Fitting a nanobody to a NUDIX hydrolase

How can a binder grip a surface that mixes charged side chains, aromatic rings and a glycine-rich loop? Covering nonpolar atoms is usually favorable, but each polar group taken away from water needs a new partner. That is the problem facing a nanobody at this site on a NUDIX hydrolase from Cytophagales.

Target sequence: MLKNMEESASKRLYENKVRVRVCGILVENETILLLKHEGIGNHGFIWSPPGGGLEFNEDVPSTLIREFKEETNLDVEIDKFLFVNEYQSKKHHAIELFFRVIRTGGTEELGNDPEVPDEEQILTELKWISFEELKSIPKDNLHNIFHELDHPRMIVESTGFYKFESISKN

Starting nanobody: EVQLVESGGGLVQPGGSLRLSCAASDYDVSDFDNGWYRQAPGKGREFVAAISEDGGTNYADSVKGRFTISRDNSKNTVYLQMNSLRAEDTAVYYCAAIDVGLLRAQYWGQGTQVTVSS

In silico complex, binder last:
């Protein structure tokens, strides 16, 4: 009885939590700023907008601005809310909030300090990717928010609620 | 508490082999994408190999054909078989549990040193 409860509690450290990610869509000169996350998915990497997890003691705008600075060295301000994406798998459940942001300062630089391990860091590349180039990137290497768009530039006009399930109904 | 513990590093001659292990406690390795990363002195941490929750594997170009990642769910352990080692493979090797929902390495090991030298 006690052993089963302890094992159940241990599994629930991450299985039974709904987490929130806050992400920024930064578009300049028909290009969008994306980060390469290596080691994720069946195809080895995912290009995704800058962002990060919401912590209990920080609000959404502050999280977005901080994560953007940490990951890209850019200062941004929030222009407007765009949409929500829900990611759900057998073991993980995340709600992702997407905002359009505007650069207010800084020069982009991938936030990767080679002298200190970053426990959260699997980022290997920062790139301004043109909307034309996005069309040629395999869908399996792009965040699902780009999968259902008729054209990638429509991402800044997207609204609503989107869902990605990695596990089909069995 | 979740912990990842790497082992199997050491000193080896060029052309030699090592097998790294990453033993996990307080979570199931099958619940995450798992990866190996390495960091050489004065360089950033770089991707080496990953195995997804569904078993798909991916490798950095620099190690393809020489390294093999695998996972043994019964031992709750992720492995990196390193063959045909070269001097440029010298680094501290870290395993990571990747939270796909948050797009981040949720847990890291403390690292194990691999040194390839004649």
């Amino acid at each position: 009885m006690l052993k089963n409860m302890e094992e159940s509690a241990s599994k629930r450290l991450y299985e039974n939590k709904v987490r929130v990610r806050v992400c920024g869509i930064l578009v300049e000169n028909e290009t969008i700023l994306l980060l390469k996350h290596e080691g994720i998915g069946n195809h080895g990497f995912i290009w995704s907008p800058p962002g990060g997890g919401l912590e209990f003691n920080e609000d959404v705008p502050s999280t977005l601005i901080r994560e953007f600075k940490e990951e890209t060295n850019l200062d941004v301000e929030i222009d407007k809310f765009l949409f929500v994406n829900e990611y759900q798998s057998k073991k993980h459940h995340a709600i992702e909030l997407f905002f359009r942001v505007i650069r207010t300062g800084g020069t982009e630089e991938l936030g990767n300090d080679p002298e200190v391990p970053d426990e959260e860091q699997i980022l290997t590349e920062l790139k301004w990717i043109s909307f034309e180039e996005l069309k040629s990137i395999p869908k399996d290497n792009l965040h699902n928010i780009f999968h259902e768009l008729d054209h990638p530039r429509m991402i800044v006009e997207s609204t609503g609620f989107y869902k990605f399930e990695s596990i089909s109904k069995n | 508490e979740v912990q990842l513990v790497e082992s199997g590093g050491g000193l080896v001659q060029p052309g030699g082999s090592l097998r790294l292990s990453c033993a996990a406690s307080d979570y199931d390795v099958s619940d995450f994408d798992n990866g190996w990363y390495r960091q050489a002195p004065g360089k950033g941490r770089e991707f080496v190999a990953a195995i997804s929750e569904d078993g798909g594997t991916n490798y950095a170009d620099s190690v393809k054909g020489r390294f093999t990642i695998s996972r043994d769910n019964s031992k709750n352990t992720v492995y990196l078989q390193m063959n045909s080692l070269r001097a440029e493979d010298t680094a501290v090797y870290y395993c990571a549990a990747i939270d796909v929902g948050l797009l981040r390495a949720q847990y890291w090991g403390q690292g194990t040193q691999v040194t390839v030298s004649s």

The structures and binding effects here are computed, and however reasonable they look, none has been measured. Numbering runs sequentially along each chain, with no antibody scheme. Every substitution is in the nanobody, and each mutant is compared with the parent, the best design so far.

Q: What do D26->N, D31->G and L102->F do? In CDR1, D26 has no steady contact, while D31 forms a salt bridge with target K91. In CDR3, L102 lies against target R19 and R21.

A: They are expected to reduce affinity. F102 reaches further, to target V20, G53 and A94, but G31 loses the salt bridge and a backbone hydrogen bond to target H92. Those losses may outweigh the added packing.

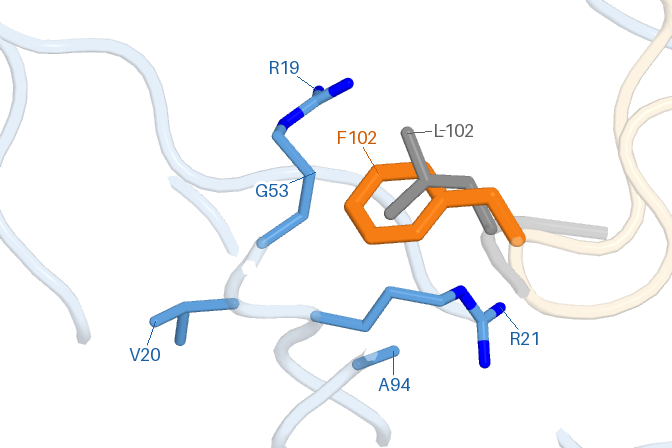
L102->F near target R19, V20, R21, G53 and A94, with the old side chain gray, the new one orange and target residues blue. Only one of the repeated predictions is pictured each time, with dashes for its possible hydrogen bonds; the text goes by what most predictions agree on, which may be fewer bonds.

Q: How about E53->M and G101->A? CDR2's E53 only grazes target H92, and CDR3's G101 skims target R21, Y87 and A94.

A: The pair gives a predicted gain and becomes the parent. A101 rests on target Y87, while M53 finds no steady partner. The added methyl plausibly fills a gap beside the ring, though either substitution could contribute.

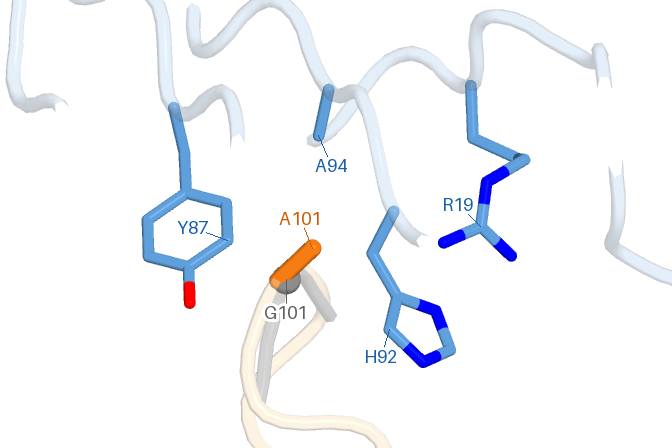
G101->A beside target R19, Y87, H92 and A94.

Q: What happens with D31->Y and D33->Q in CDR1? Here D31 touches target Y14 and K91, near the like-charged E15, and D33 hydrogen-bonds to the target's G41 backbone.

A: The result is a predicted loss. Y31 adds target S10, and Q33 bonds to both the G39 and G41 backbones. However, binder F32 leaves target H92, so the larger side chains may unsettle their neighbors.

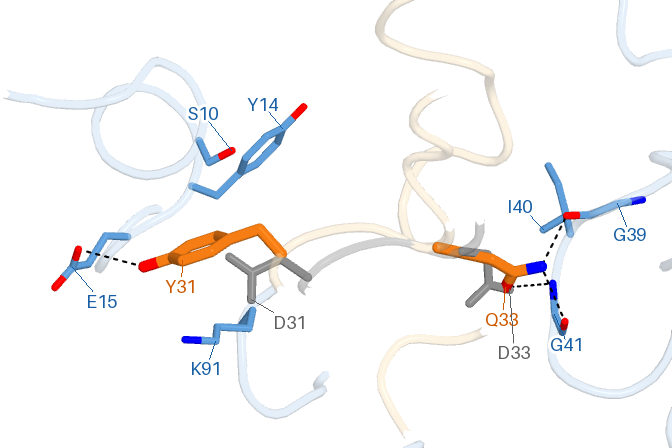
D31->Y and D33->Q with target S10, Y14, G39, G41 and K91.

Q: And L102->M with R104->I? Within CDR3, L102 leans on target R19 and R21, and R104 on target E119.

A: Predicted affinity is essentially unchanged, and the parent stays. Both replacements keep those partners. Methionine seems able to stand in for leucine along the arginines' hydrocarbon stems.

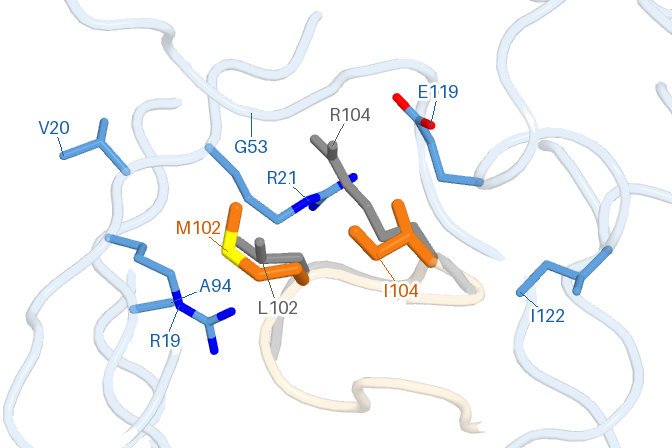
L102->M and R104->I near target R19, R21 and E119.

Q: What follows from S52->I and L102->D? CDR2's S52 hydrogen-bonds to target N42, and L102 covers the two target arginines.

A: A large loss is predicted, with no reliable pose to inspect. Isoleucine lacks serine's hydroxyl, and aspartate offers little nonpolar surface, even if its charge suits arginine. Either could be responsible.

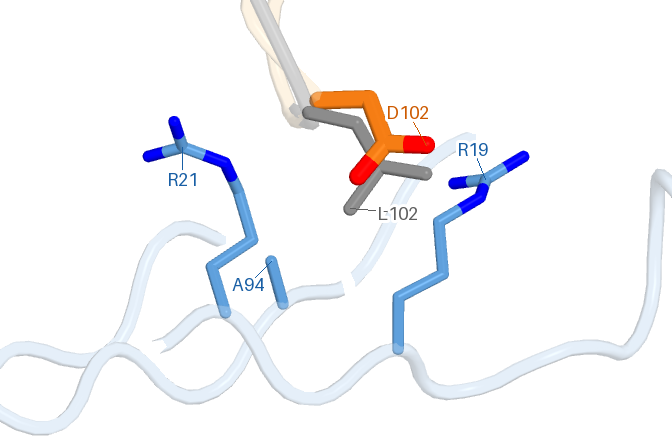
L102->D beside target R19, R21 and A94.

Q: What about S52->D and D54->S in CDR2? S52 bonds to target N42, which D54 only brushes.

A: This mutant is expected to reduce affinity. D52 loses the hydrogen bond and hardly meets the target loop, while S54 just grazes target S168. A small, neutral hydroxyl may suit position 52 better than a charge.

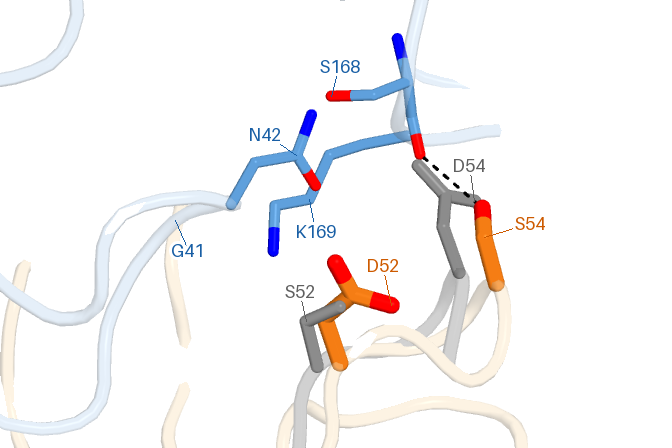
S52->D and D54->S near target G41, N42 and S168.

Q: How do D26->P, F32->L and D99->P fare? D26 skims target K11, CDR1's F32 sits against target Y14 and H92, and CDR3's D99 forms a salt bridge with target R19.

A: They bring a large predicted loss, and the binder cannot be placed with confidence. An aromatic ring and an ion pair go together while two prolines constrain the backbone, leaving the cause open.

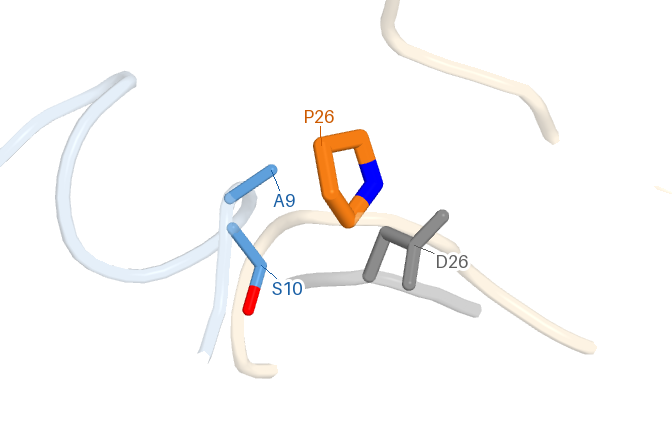
D26->P beside target A9 and S10.

Q: What if F32->L comes with A50->V and D99->T? Besides F32's ring contacts and D99's salt bridge, this alters CDR2's A50, which lies against target G39.

A: Affinity is expected to fall sharply, again without a trustworthy pose. Valine might crowd the target loop, but the shared changes at 32 and 99 make those positions the stronger suspects.

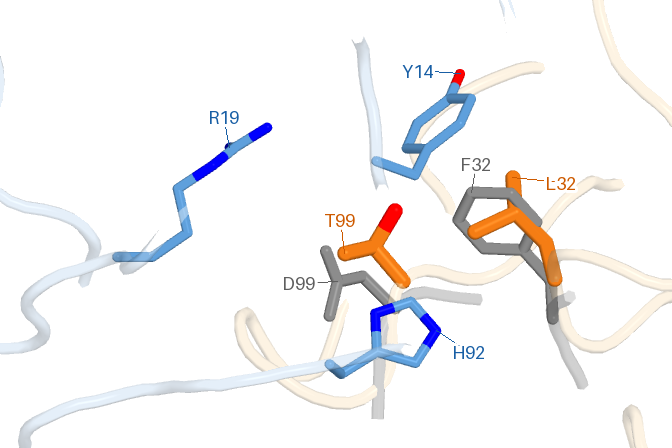
F32->L and D99->T near target Y14, R19 and H92.

Q: What comes of D31->E and L103->F? D31 meets target Y14, K91 and H92, while CDR3's L103 nestles among target R21, H37 and I40.

A: The predicted loss is large. E31 pairs with target K91 but gives up Y14 and the backbone bond to H92. F103 extends to target I46 and H143. The ring may be too bulky, or glutamate too long; the contacts do not settle it.

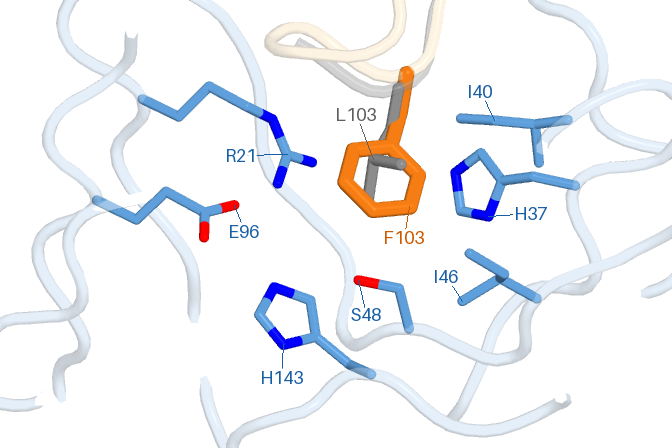
L103->F among target R21, H37, I40, I46 and H143.

Q: What is the effect of V100->P and R104->K in CDR3? V100 touches target I40 and Y87, and R104 rests on target E119.

A: This pair is expected to enhance affinity and is carried forward. P100 lies against target Y87 and H92, and binder D99 gains a hydrogen bond to H92. K104 makes only glancing contact. Proline may hold the loop in a useful shape, although its effect is not isolated.

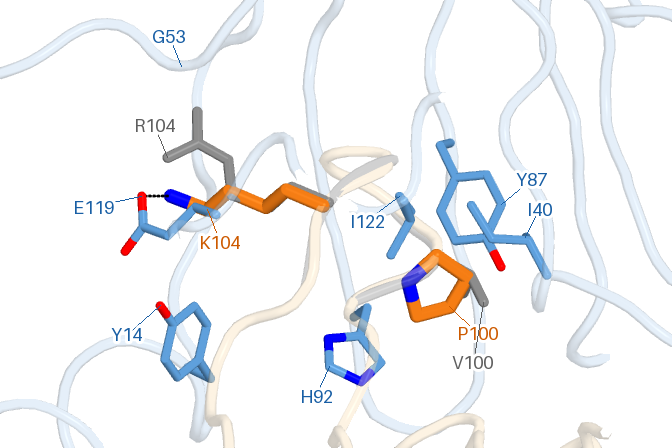
V100->P and R104->K with target I40, Y87, H92 and E119.

Q: What do G56->N and Q106->E change? CDR2's G56 scarcely reaches target N42, and CDR3's Q106 has no steady partner.

A: Predicted affinity holds level, so neither is kept. N56 lies against target N42, and E106 forms a salt bridge with target R19. The cost of shedding water may offset these polar contacts.

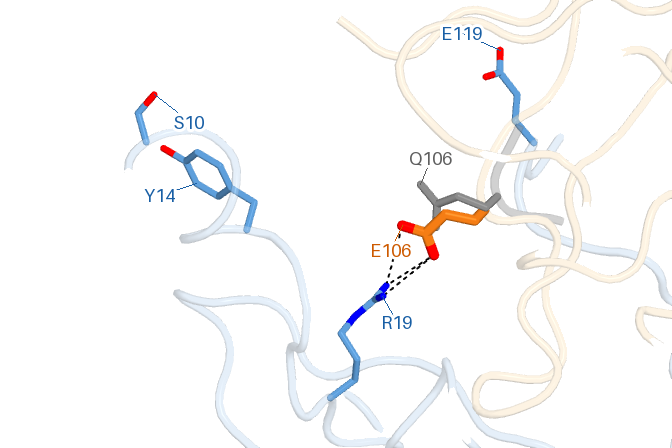
Q106->E near target Y14, R19 and E119.

Q: How does D31->Y do alongside L102->V? D31 pairs with target K91, and L102 spans target R19 and R21.

A: Together they give a predicted loss. Y31 spreads over target K11, Y14 and E15 but cannot form the salt bridge. The shorter V102 keeps its backbone bond to target R21 yet no longer packs against it. Both losses could matter.

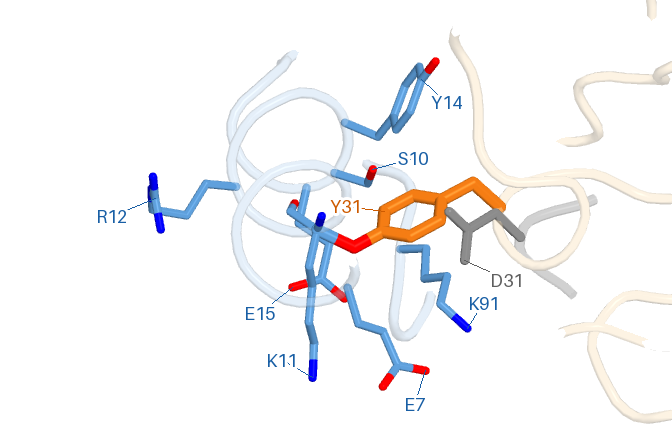
D31->Y beside target K11, Y14, E15 and K91.

Q: What about D54->S, D99->T and Q106->D? D54 brushes target N42, D99 bonds to target R19 and H92, and Q106 lacks a regular contact.

A: These are expected to reduce affinity greatly. S54 bonds to target N42 and D106 pairs with R19, but T99 loses both polar links, and binder P100 leaves target Y87 and H92. An acid elsewhere apparently cannot replace D99, which may also position the loop.

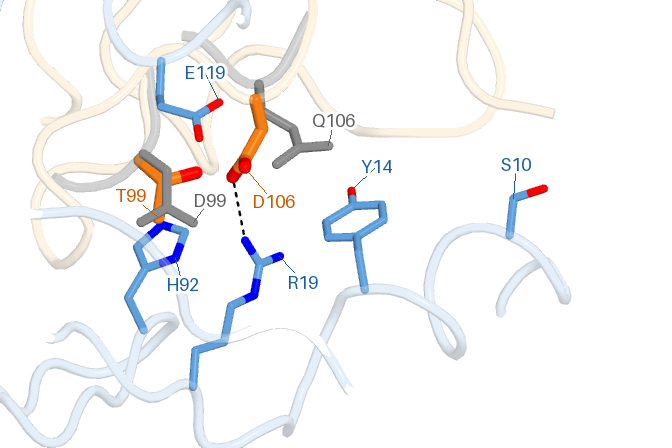
D99->T and Q106->D near target R19 and H92.

Q: What happens with L103->I, K104->R and Y107->W in CDR3? L103 contacts target R21, H37 and I40. K104 skims target E119 and I122, and Y107 grazes target Y14.

A: No clear change is predicted, and the parent remains. I103 keeps the same neighbors, R104 pairs with target E55, and W107 rests on Y14. Binder D99 loses target H92, perhaps canceling those additions.

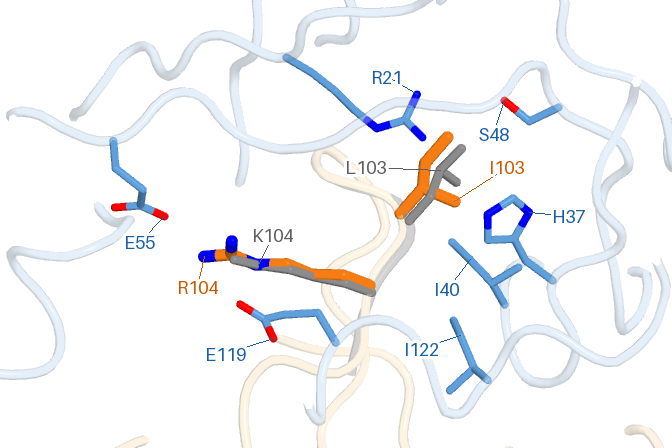
L103->I and K104->R with target R21, H37, I40 and E55.

Q: And Y27->L with N58->H? CDR1's Y27 hardly touches target K11, while CDR2's N58 bonds to the target's N42 backbone and lies along H43 and G44.

A: The mutant comes out even in predicted affinity and is set aside. L27 reaches target Y14, and H58 hydrogen-bonds to target E38 instead. This looks like an exchange of comparable contacts.

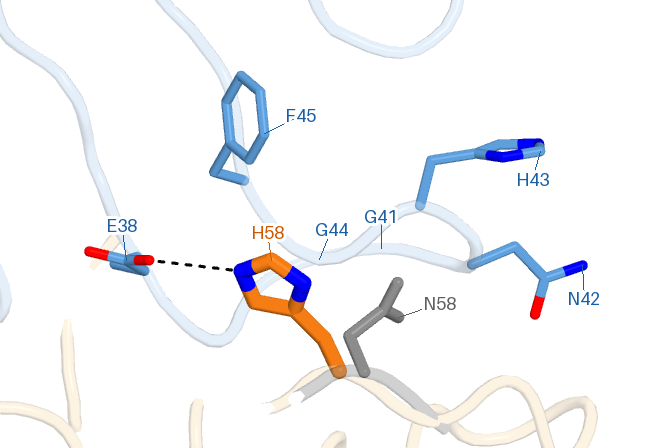
N58->H near target E38, N42, H43, G44 and F45.

Q: What does D31->Y do with A105->R? D31 pairs with target K91, and CDR3's A105 shares a backbone hydrogen bond with target E119.

A: There is a predicted loss, and the pose shifts. Y31 gives up the salt bridge, while R105 reaches target E38, I40 and T124. Binder F32 and D33 lose target H92 and G41, respectively, suggesting that the added bulk displaces existing contacts.

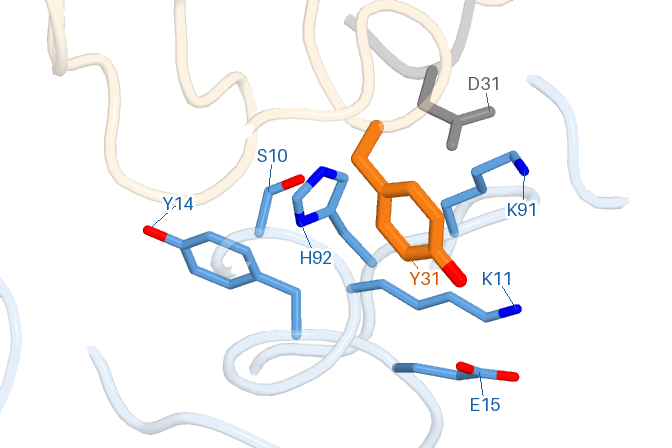
D31->Y near target S10, Y14, K91 and H92.

Q: How about P100->V and A101->Y? P100 sits on target Y87 and H92, and A101 also meets Y87.

A: Expected affinity drops steeply. Y101 hydrogen-bonds to target Y87 and contacts H92, but V100 touches neither, and binder F32 loses H92. Valine served in earlier parents, so crowding by tyrosine probably adds to the cost of removing proline.

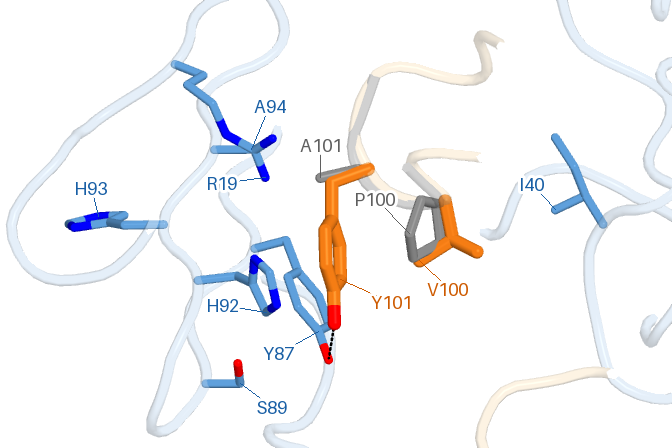
A101->Y and P100->V among target I40, Y87 and H92.

Q: What do G56->I, L102->M and Q106->E yield? G56 grazes target N42, L102 lies along target R19 and R21, and Q106 has no steady contact.

A: They yield a predicted gain, and all are kept. I56 packs against target N42, binder D54 now bonds to it, M102 preserves leucine's contacts, and E106 pairs with R19. M102 and E106 each appeared in neutral mutants, which points toward I56, but the combination may matter.

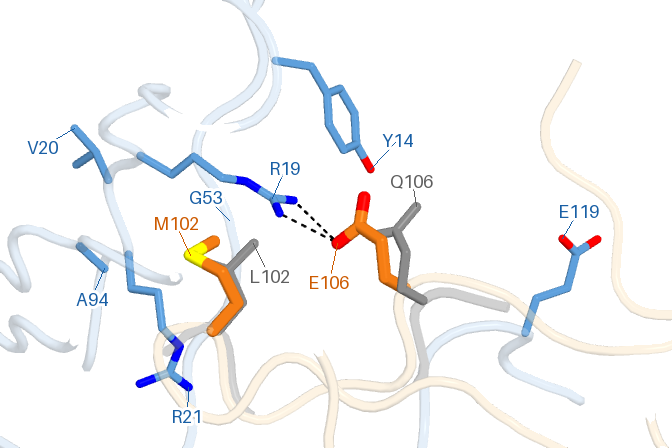
L102->M and Q106->E near target R19, V20 and R21.

This last mutant is the best overall, with a confidently modelled interface and a large predicted gain over the start. It carries E53->M, G56->I, V100->P, G101->A, L102->M, R104->K and Q106->E.

Final nanobody: EVQLVESGGGLVQPGGSLRLSCAASDYDVSDFDNGWYRQAPGKGREFVAAISMDGITNYADSVKGRFTISRDNSKNTVYLQMNSLRAEDTAVYYCAAIDPAMLKAEYWGQGTQVTVSS

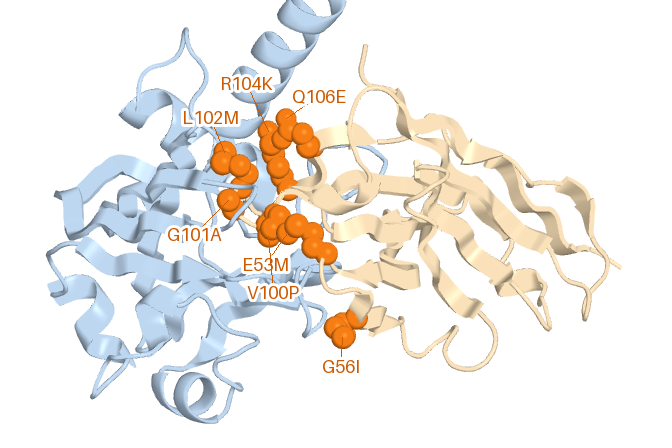
The final complex, with the target pale blue, the binder pale orange and side chains that differ from the start as orange spheres.

What does this target want? In CDR3, the predictions favor aspartate at 99 facing target R19 and H92, and compact proline and alanine at 100 and 101 against target Y87 and H92. They favor methionine or leucine at 102 along the target arginines, and leucine or isoleucine at 103 beside target H37 and I40. Position 104 appears tolerant, and glutamate at 106 seems able to supplement D99.

In CDR1, the favored designs keep D31 near target K91 and F32 against H92. Around target N42, they keep binder S52 and add isoleucine at 56. Framework residues Y37, F47 and W108 complete the interface, meeting target E38, G39, E119 and I122.

The predictions argue against replacing D31 or D99, changing S52, shortening the side chain at 102, or placing aromatic rings at 101 through 103. These cautions come from combined substitutions, so individual blame is uncertain. Throughout, extra contacts count for little in predicted affinity when they come at the expense of well-placed existing ones.